Scientist: The target is a bacterial DUF2384 domain-containing protein, with this sequence: MAPMSRIDLVKHGVPPEALGLLAADMGITREQLYVTLGVPRATMERKVRQHRRLNQDESERVVGVARLVGQVEQMVRDSGDPDGFDAARWTASWLQRSLPALGGARPGELMDTAEGREIVSGLVAQMQSGAYA

The starting nanobody, numbered sequentially along its chain, is: QVQLQESGGGLVQAGGSLRLSCAASGITVKIEVAAWYRQTPGKQRERIAIIQSDGYTNYVDSVKGRFTISRDDAKNTMYLQMNSLIPEDTAVYYCNLDGDYEGRFQDFWGRGTQVTVSS

Predicted complex (target, then binder):
């Protein structure tokens, strides 16, 4: 997704249907996604039921997770042939791994803040090339 | 350099079976993605099966239901069980492992093994 398209999506608000679609792509429940996003289940489920767009902060969190999935897909494309690779499912699994680079923490624990998402993105970038840590 | 060893290829009658294996001997690599490719003369190499560390698998339509990819993480080995073989399966088969080696996500290729299916 182009940078300007992400800005437009965040400013207009991510549609609530995206929560179910992203969770399904990642092979997790909406509730598991809410934990990763750091958003209240009751608020988000009400927005889903009422078809209300996410606010800007909630939208940035959703876009941030989607960007990480896209970054993982690009990493595999750069290292080999990604045909048939499911980046969303792999990312969900990887977010739950205890990593030495994080002192044993899981990357998913950092996804609820903008700074945490940048740290996690940096880990993927390091795995991809080592040039952009 | 990491070197992959493929085995189990050869000549087989149509309707028969073969089991290919691929081992990353003598290396420490966390395999995240493993795949089998095949190539016939004059054509581009085709990915026919993939398996991810989370257990996800995907197959091209031409091998679905006949081929099964699997992995044994303890032996650092990937397998392709090939059943109900047909002459169109004749090709050089290559394994590909992709994963974390020395802090980088890198892929490794096998040298290829010939599979020939006679009618």
């Amino acid at each position: 997704m182009a940078p300007m398209s992400r800005i437009d999506l965040v400013k207009h608000g991510v549609p609530p249907e995206a929560l179910g679609l992203l969770a399904a792509d990642m092979g997790i429940t909406r509730e598991q996604l809410y934990v990763t996003l750091g958003v209240p289940r009751a608020t988000m489920e009400r927005k889903v039921r009422q078809h209300r767009r996410l606010n800007q902060d909630e939208s940035e969190r959703v876009v941030g997770v989607a960007r990480l999935v896209g970054q993982v897909e690009q990493m595999v494309r750069d290292s080999g042939d990604p045909d048939g690779f499911d980046a969303a499912r792999w990312t969900a699994s990887w977010l739950q791994r205890s990593l030495p680079a994080l002192g044993g923490a899981r990357p998913g624990e950092l996804m609820d803040t903008a700074e945490g998402r940048e740290i996690v993105s940096g880990l993927v970038a390091q795995m991809q090339s080592g040039a952009y840590a | 350099q990491v070197q992959l060893q493929e085995s189990g290829g050869g000549l087989v009658q149509a309707g028969g079976s073969l089991r290919l294996s691929c081992a990353a001997s003598g290396i420490t690599v966390k395999i995240e993605v493993a795949a089998w490719y095949r190539q016939t003369p004059g054509k581009q190499r085709e990915r026919i099966a993939i398996i991810q560390s989370d257990g996800y698998t995907n197959y091209v339509d031409s091998v679905k239901g006949r081929f099964t990819i699997s992995r044994d993480d303890a032996k650092n080995t990937m397998y392709l069980q090939m059943n109900s073989l047909i002459p169109e399966d004749t090709a050089v088969y290559y394994c590909n492992l992709d994963g974390d080696y020395e802090g980088r996500f890198q892929d490794f290729w096998g040298r290829g093994t010939q599979v020939t299916v006679s009618s």

Colleague: All structures and effects on binding here are computed predictions, not measurements.

Scientist: The binder's K30, in CDR1, sits near the target's R97, another positive charge. Does K30L compromise binding relative to the starting design?

Colleague: Yes, it's predicted to, so the starting design remains the parent. The variant has no reliable pose. Removing a like charge might seem helpful, and the contacts don't explain the loss.

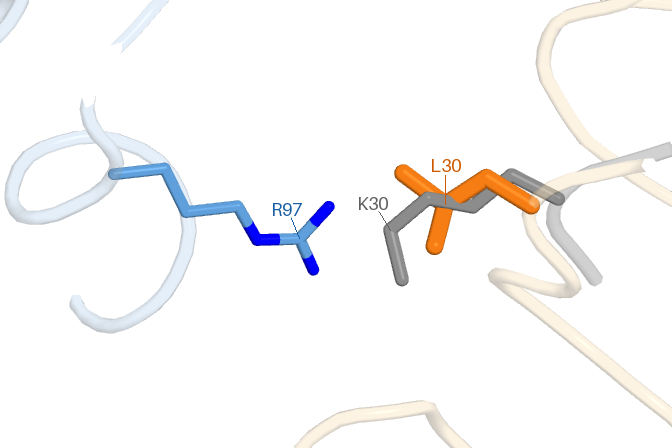
K30L beside the target's R97, with the old side chain gray, the new one orange and target residues blue. Dashes in these pictures mark polar contacts in a single prediction; some don't hold up in repeat predictions, and the text doesn't count them.

Scientist: The binder's E32 hydrogen-bonds to and rests against the target's W90, and forms a salt bridge with R97. D54 in CDR2 pairs with the target's R89, and D107 in CDR3 touches its S79. What's the verdict on E32Q, D54G and D107T together?

Colleague: Unfavourable, with weaker predicted binding, so the parent stays. The complex can't be placed with confidence. Giving up both salt bridges may matter, but no single change can be blamed.

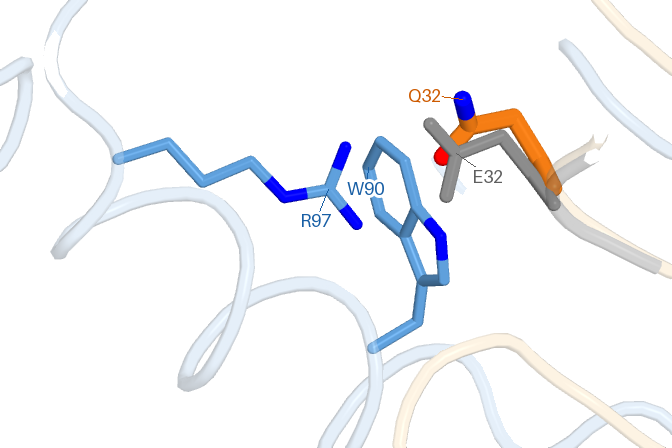
E32Q overlaid on the parent's pose, with the target's W90 and R97.

Scientist: D98, in the binder's CDR3, hydrogen-bonds to the target's S79. Would D98K bind weaker than the parent, or stronger?

Colleague: Much stronger, by prediction, and it becomes the parent. K98 lies against the target's V76, and the binder's R104 picks up contact with S129. Lysine's long hydrocarbon stem can cover a nonpolar surface, and its charge probably suits a stretch of target carrying D78, D81 and D83 better than another acid does.

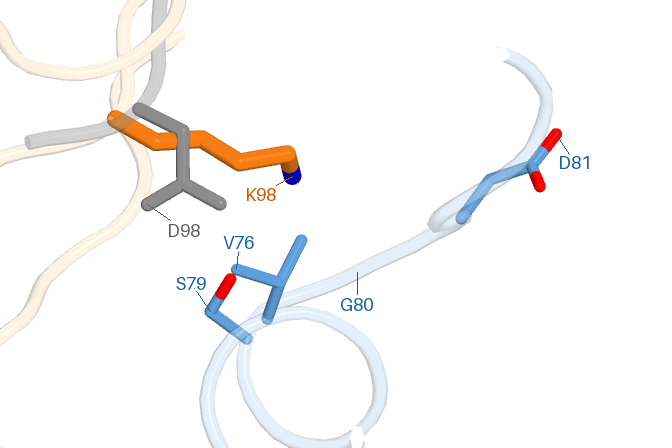
D98K with the target's V76, S79, G80 and D81.

Scientist: Now K30Q, D54W and G103A. K30 is still near the target's R97, D54 rests against R89, and G103 in CDR3 grazes Q126, M127 and Y132. Do you estimate that this improves, impairs or maintains binding?

Colleague: It likely impairs it severely, with no dependable pose predicted, so we keep the parent. Tryptophan puts bulk where an acid complemented R89, and alanine may restrict a loop that needs glycine's flexibility. Either could contribute, as could losing K30.

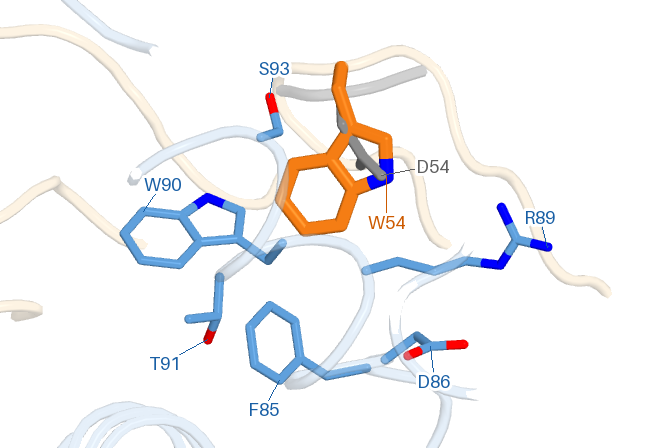
D54W overlaid on the parent's pose, among the target's F85, D86, R89, W90, T91 and S93.

Scientist: Take K30 alone again, next to the target's R97. Does the K30R variant hold onto the target as well as before?

Colleague: Yes, about as well in the prediction, and the parent is unchanged. R30 touches R97 despite their like charges, while the binder's S53 loses its hydrogen bond to that residue. Since arginine is tolerated and leucine isn't, the position may prefer a long, positive side chain.

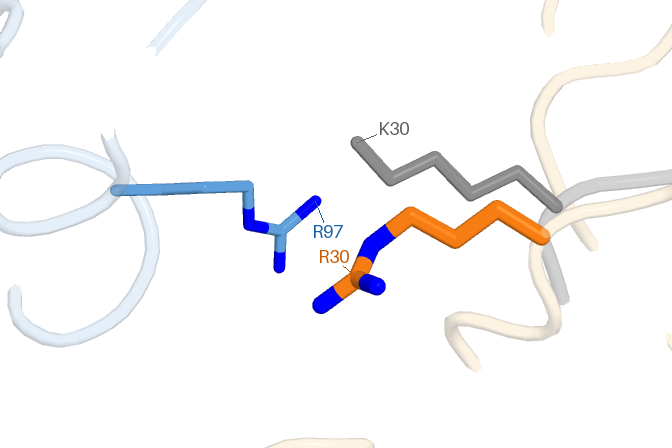
K30R beside the target's R97.

Scientist: The binder's F105, in CDR3, nestles against the target's M75, V76, S79 and M127, and shares a backbone hydrogen bond with M127. Does F105N compromise binding?

Colleague: Yes, the predicted loss is large, and we leave it out. No trustworthy pose emerges. The ring covers a mostly hydrophobic patch on the target's helices, which a small, polar asparagine presumably cannot fill.

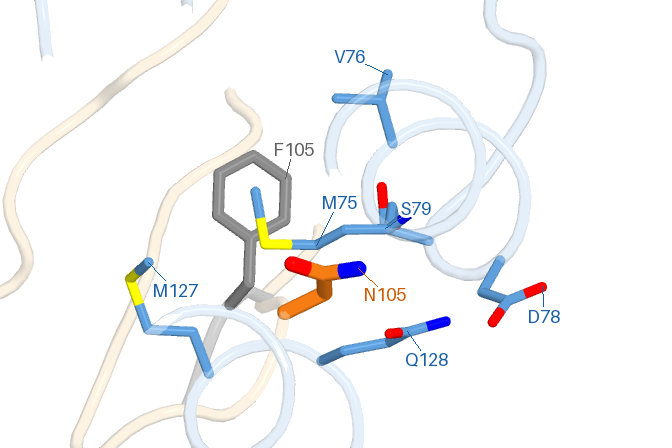
F105N overlaid on the parent's pose, with the target's M75, V76, D78, S79, M127 and Q128.

Scientist: The binder's D107 lies against the target's S79. What's the verdict on D107E?

Colleague: Favourable: predicted binding improves, making this the parent. E107 reaches the target's G80 and hydrogen-bonds to the backbone of D81. The binder's framework residue R47 also meets G84, though I50 loses contact with F85 and E102 loses a backbone hydrogen bond with Y132. The charge is the same, so the extra carbon's reach toward the target's loop is the likely benefit.

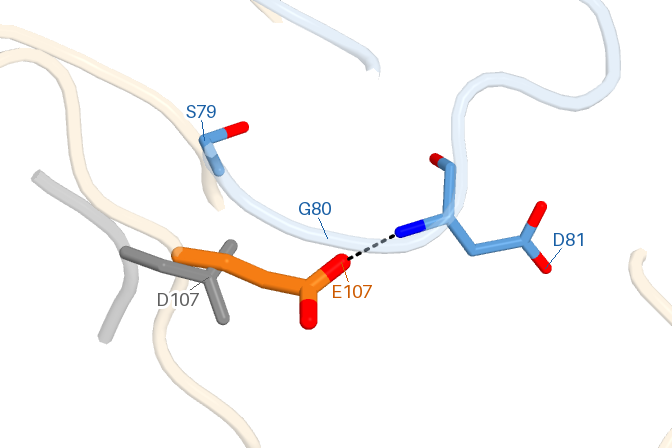
D107E with the target's S79, G80 and D81.

Scientist: Next are I31L in CDR1, S53V in CDR2 and E102R in CDR3. Neither I31 nor E102 has a steady contact, and S53 now hydrogen-bonds to the target's W90. Would this design bind weaker or stronger?

Colleague: Stronger, the prediction suggests, and all three changes carry forward. The pose shifts. L31 makes a backbone hydrogen bond with the target's R97, V53 sits against S93, and R102 just brushes Y132. The binder's D100 now contacts W90 and hydrogen-bonds to W94, and I50 regains F85. Meanwhile E32 leaves W90, and K30 is no longer close to R97. Better seating against the tryptophan-bearing helix may explain the gain, but I can't assign it to one change.

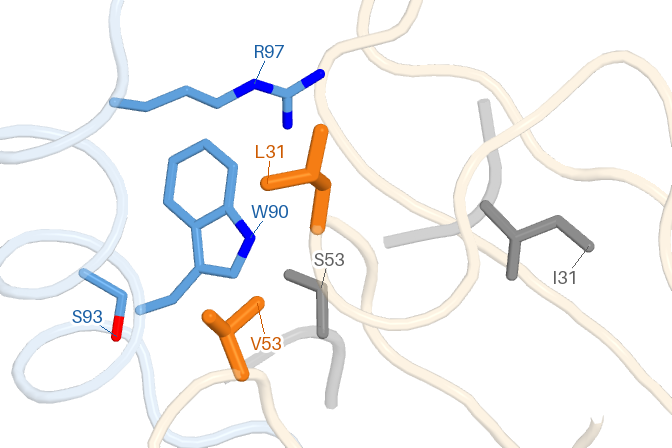
S53V and I31L with the target's W90, S93 and R97.

Scientist: Y101, in the binder's CDR3, has no lasting contact with the target. Would you estimate that Y101F improves, impairs or maintains binding?

Colleague: It likely maintains it, as modelled, so the parent stands. F101 finds no steady partner either, and the binder's I50 slips off the target's F85. The tyrosine's hydroxyl seems dispensable.

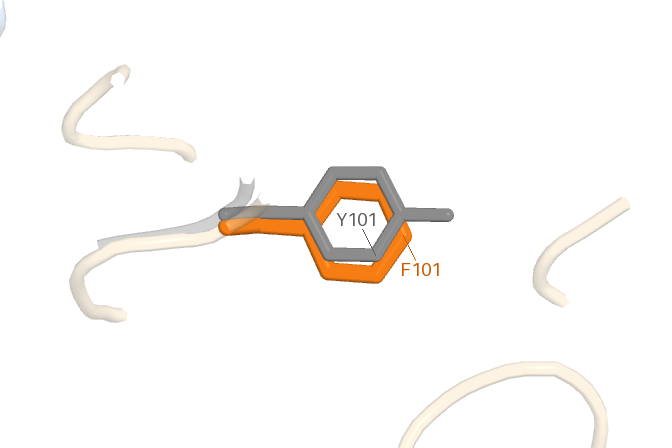
Y101F, with no target residue close enough to be drawn.

Scientist: The binder's V33, in CDR1, touches the target's F85. Y101 has no regular partner, and G103 skims Q126, M127 and Y132. With V33M, Y101W and G103Y, does the design hold on as well as before?

Colleague: No, it's predicted to hold on far less well, and none of these is kept. Its placement is uncertain. All three side chains grow, so crowding is plausible. Both designs that replace G103 fare badly, but each has other changes, so glycine's importance remains a suspicion.

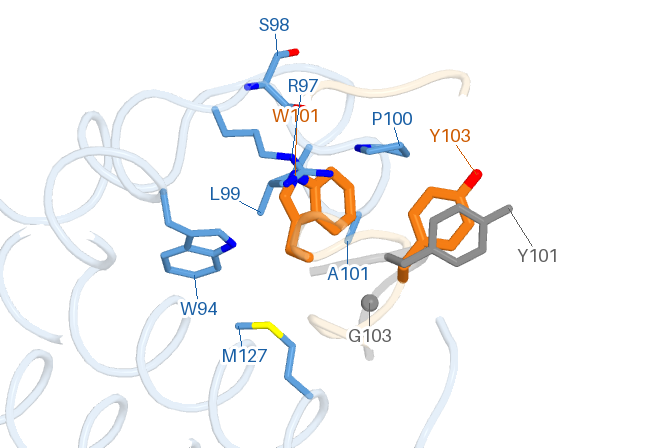
Y101W and G103Y overlaid on the parent's pose, with the target's W94, R97, S98, L99, P100, A101 and M127.

Scientist: The binder's E32 still has its salt bridge with the target's R97. Does E32M compromise binding?

Colleague: No, it's a predicted improvement and becomes the parent. M32 itself makes no consistent contact. Elsewhere, the binder's R47 settles against the target's D83 in a salt bridge, and Q52 hydrogen-bonds to the backbone of G84, while I50 loses F85 and Y56 loses contact with D86. Releasing R97 may let the binder sit better on that loop. At least in this pose, the original salt bridge appears expendable.

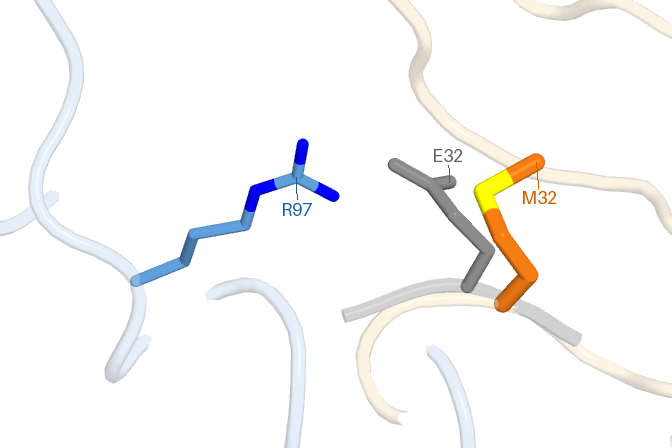
E32M near the target's R97.

Scientist: The binder's L31 now leans on the target's R97. What's the verdict on L31E?

Colleague: Neutral. Computed binding is about the same, so leucine stays. E31 keeps the contact and adds a salt bridge with R97. The attraction may only repay the cost of drawing charged groups away from water.

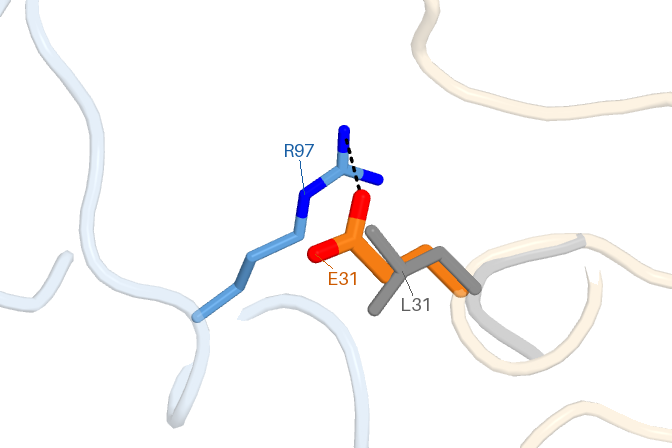
L31E beside the target's R97.

Scientist: And L31V, shortening that same side chain against R97? Would it bind weaker or stronger?

Colleague: Probably neither; the predictions are roughly equal, and the parent remains. V31 still touches R97. With leucine, glutamate and valine performing alike, this position seems fairly indifferent to size and charge.

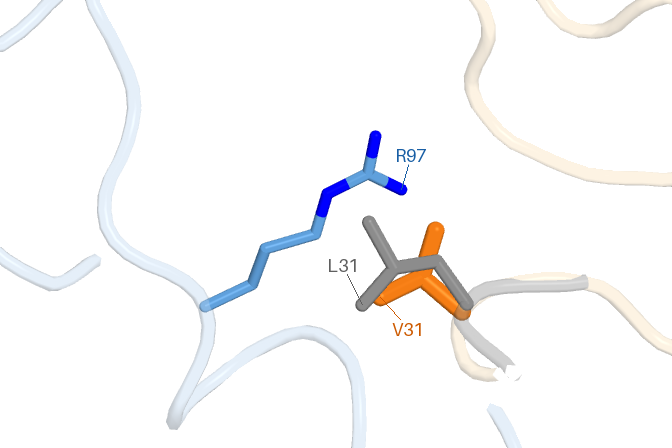
L31V beside the target's R97.

Scientist: I50, in the binder's CDR2, rests on the target's G84. Estimate whether I50L improves, impairs or maintains binding.

Colleague: It's expected to maintain it, and isn't carried forward. L50 covers G84 too. The binder's N58 gains a hydrogen bond to that glycine's backbone as Q52 loses one, which looks like an even trade.

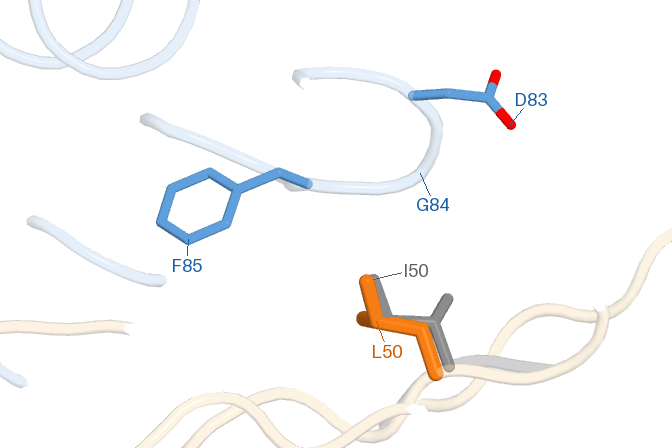
I50L with the target's D83, G84 and F85.

Scientist: R104, in the binder's CDR3, now lies against the target's G130. Does the R104Q variant hold on as well as before?

Colleague: Yes, about as well by prediction, so we stay with the parent. Q104 also lies against G130, suggesting that this contact doesn't need a positive charge.

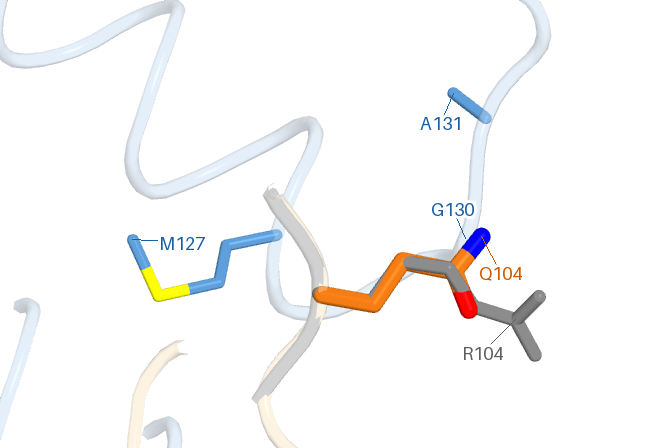
R104Q with the target's M127, G130 and A131.

Scientist: The binder's V53 sits against the target's S93. Does V53D compromise binding relative to the parent?

Colleague: Yes, predicted binding weakens, and valine stays. D53 forms a salt bridge with the target's R97, but the binder's L31 and D100 lose their contact and backbone hydrogen bond, respectively, with that arginine. Q52 also loses its bond to G84. The new charge pair seems to displace more useful interactions.

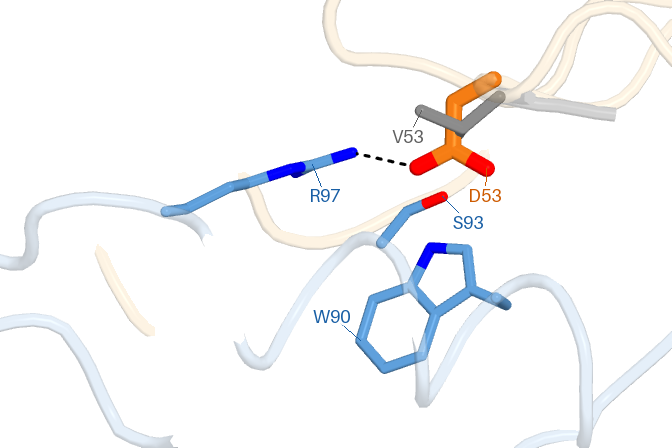
V53D with the target's W90, S93 and R97.

Scientist: Which design comes out best overall?

Colleague: The one carrying I31L, E32M, S53V, D98K, E102R and D107E. It has a confidently modelled interface and is predicted to bind far better than the start: QVQLQESGGGLVQAGGSLRLSCAASGITVKLMVAAWYRQTPGKQRERIAIIQVDGYTNYVDSVKGRFTISRDDAKNTMYLQMNSLIPEDTAVYYCNLKGDYRGRFQEFWGRGTQVTVSS

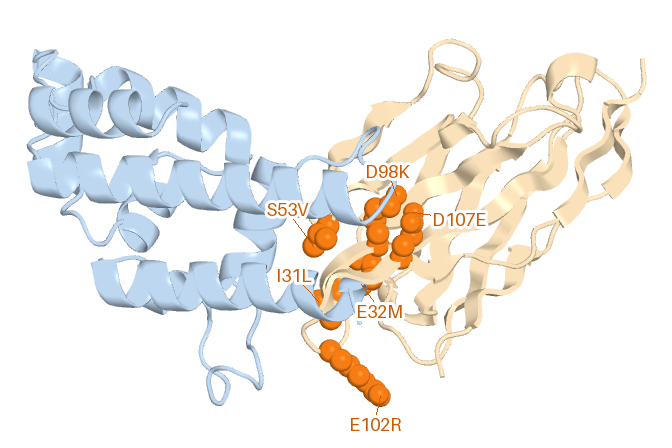
The whole final complex, with the target pale blue, the binder pale orange and side chains that differ from the start as orange spheres.

Scientist: So what does this target want from a binder?

Colleague: In CDR3, the predictions favor a large hydrophobic ring at 105, where phenylalanine covers the target's M75, V76, S79, F85 and W90. They favor lysine over aspartate at 98, which ends up against F85, and glutamate over aspartate at 107, although its contacts don't persist in the final model. The binder's D100 lies among the target's W90, W94, R97 and M127, but is never varied.

Along the target's loop from D81 to D86, the modelled interface uses polar partners in the binder's Y37, R47 and Q52, and aliphatic ones in V33 and I50. The binder's D54 and Y56 meet the target's R89. Methionine is favored over glutamate at 32 and valine over aspartate at 53, while 31, 50, 101 and 104 tolerate the changes tried singly.

The predictions argue against a small polar residue at 105, against leucine at 30 in the starting design, and against enlarging 33, 101 and 103 together. They also discourage chasing salt bridges to the target's R97: adding one is neutral from position 31 and harmful from 53, and the design improves when it gives up the one from 32.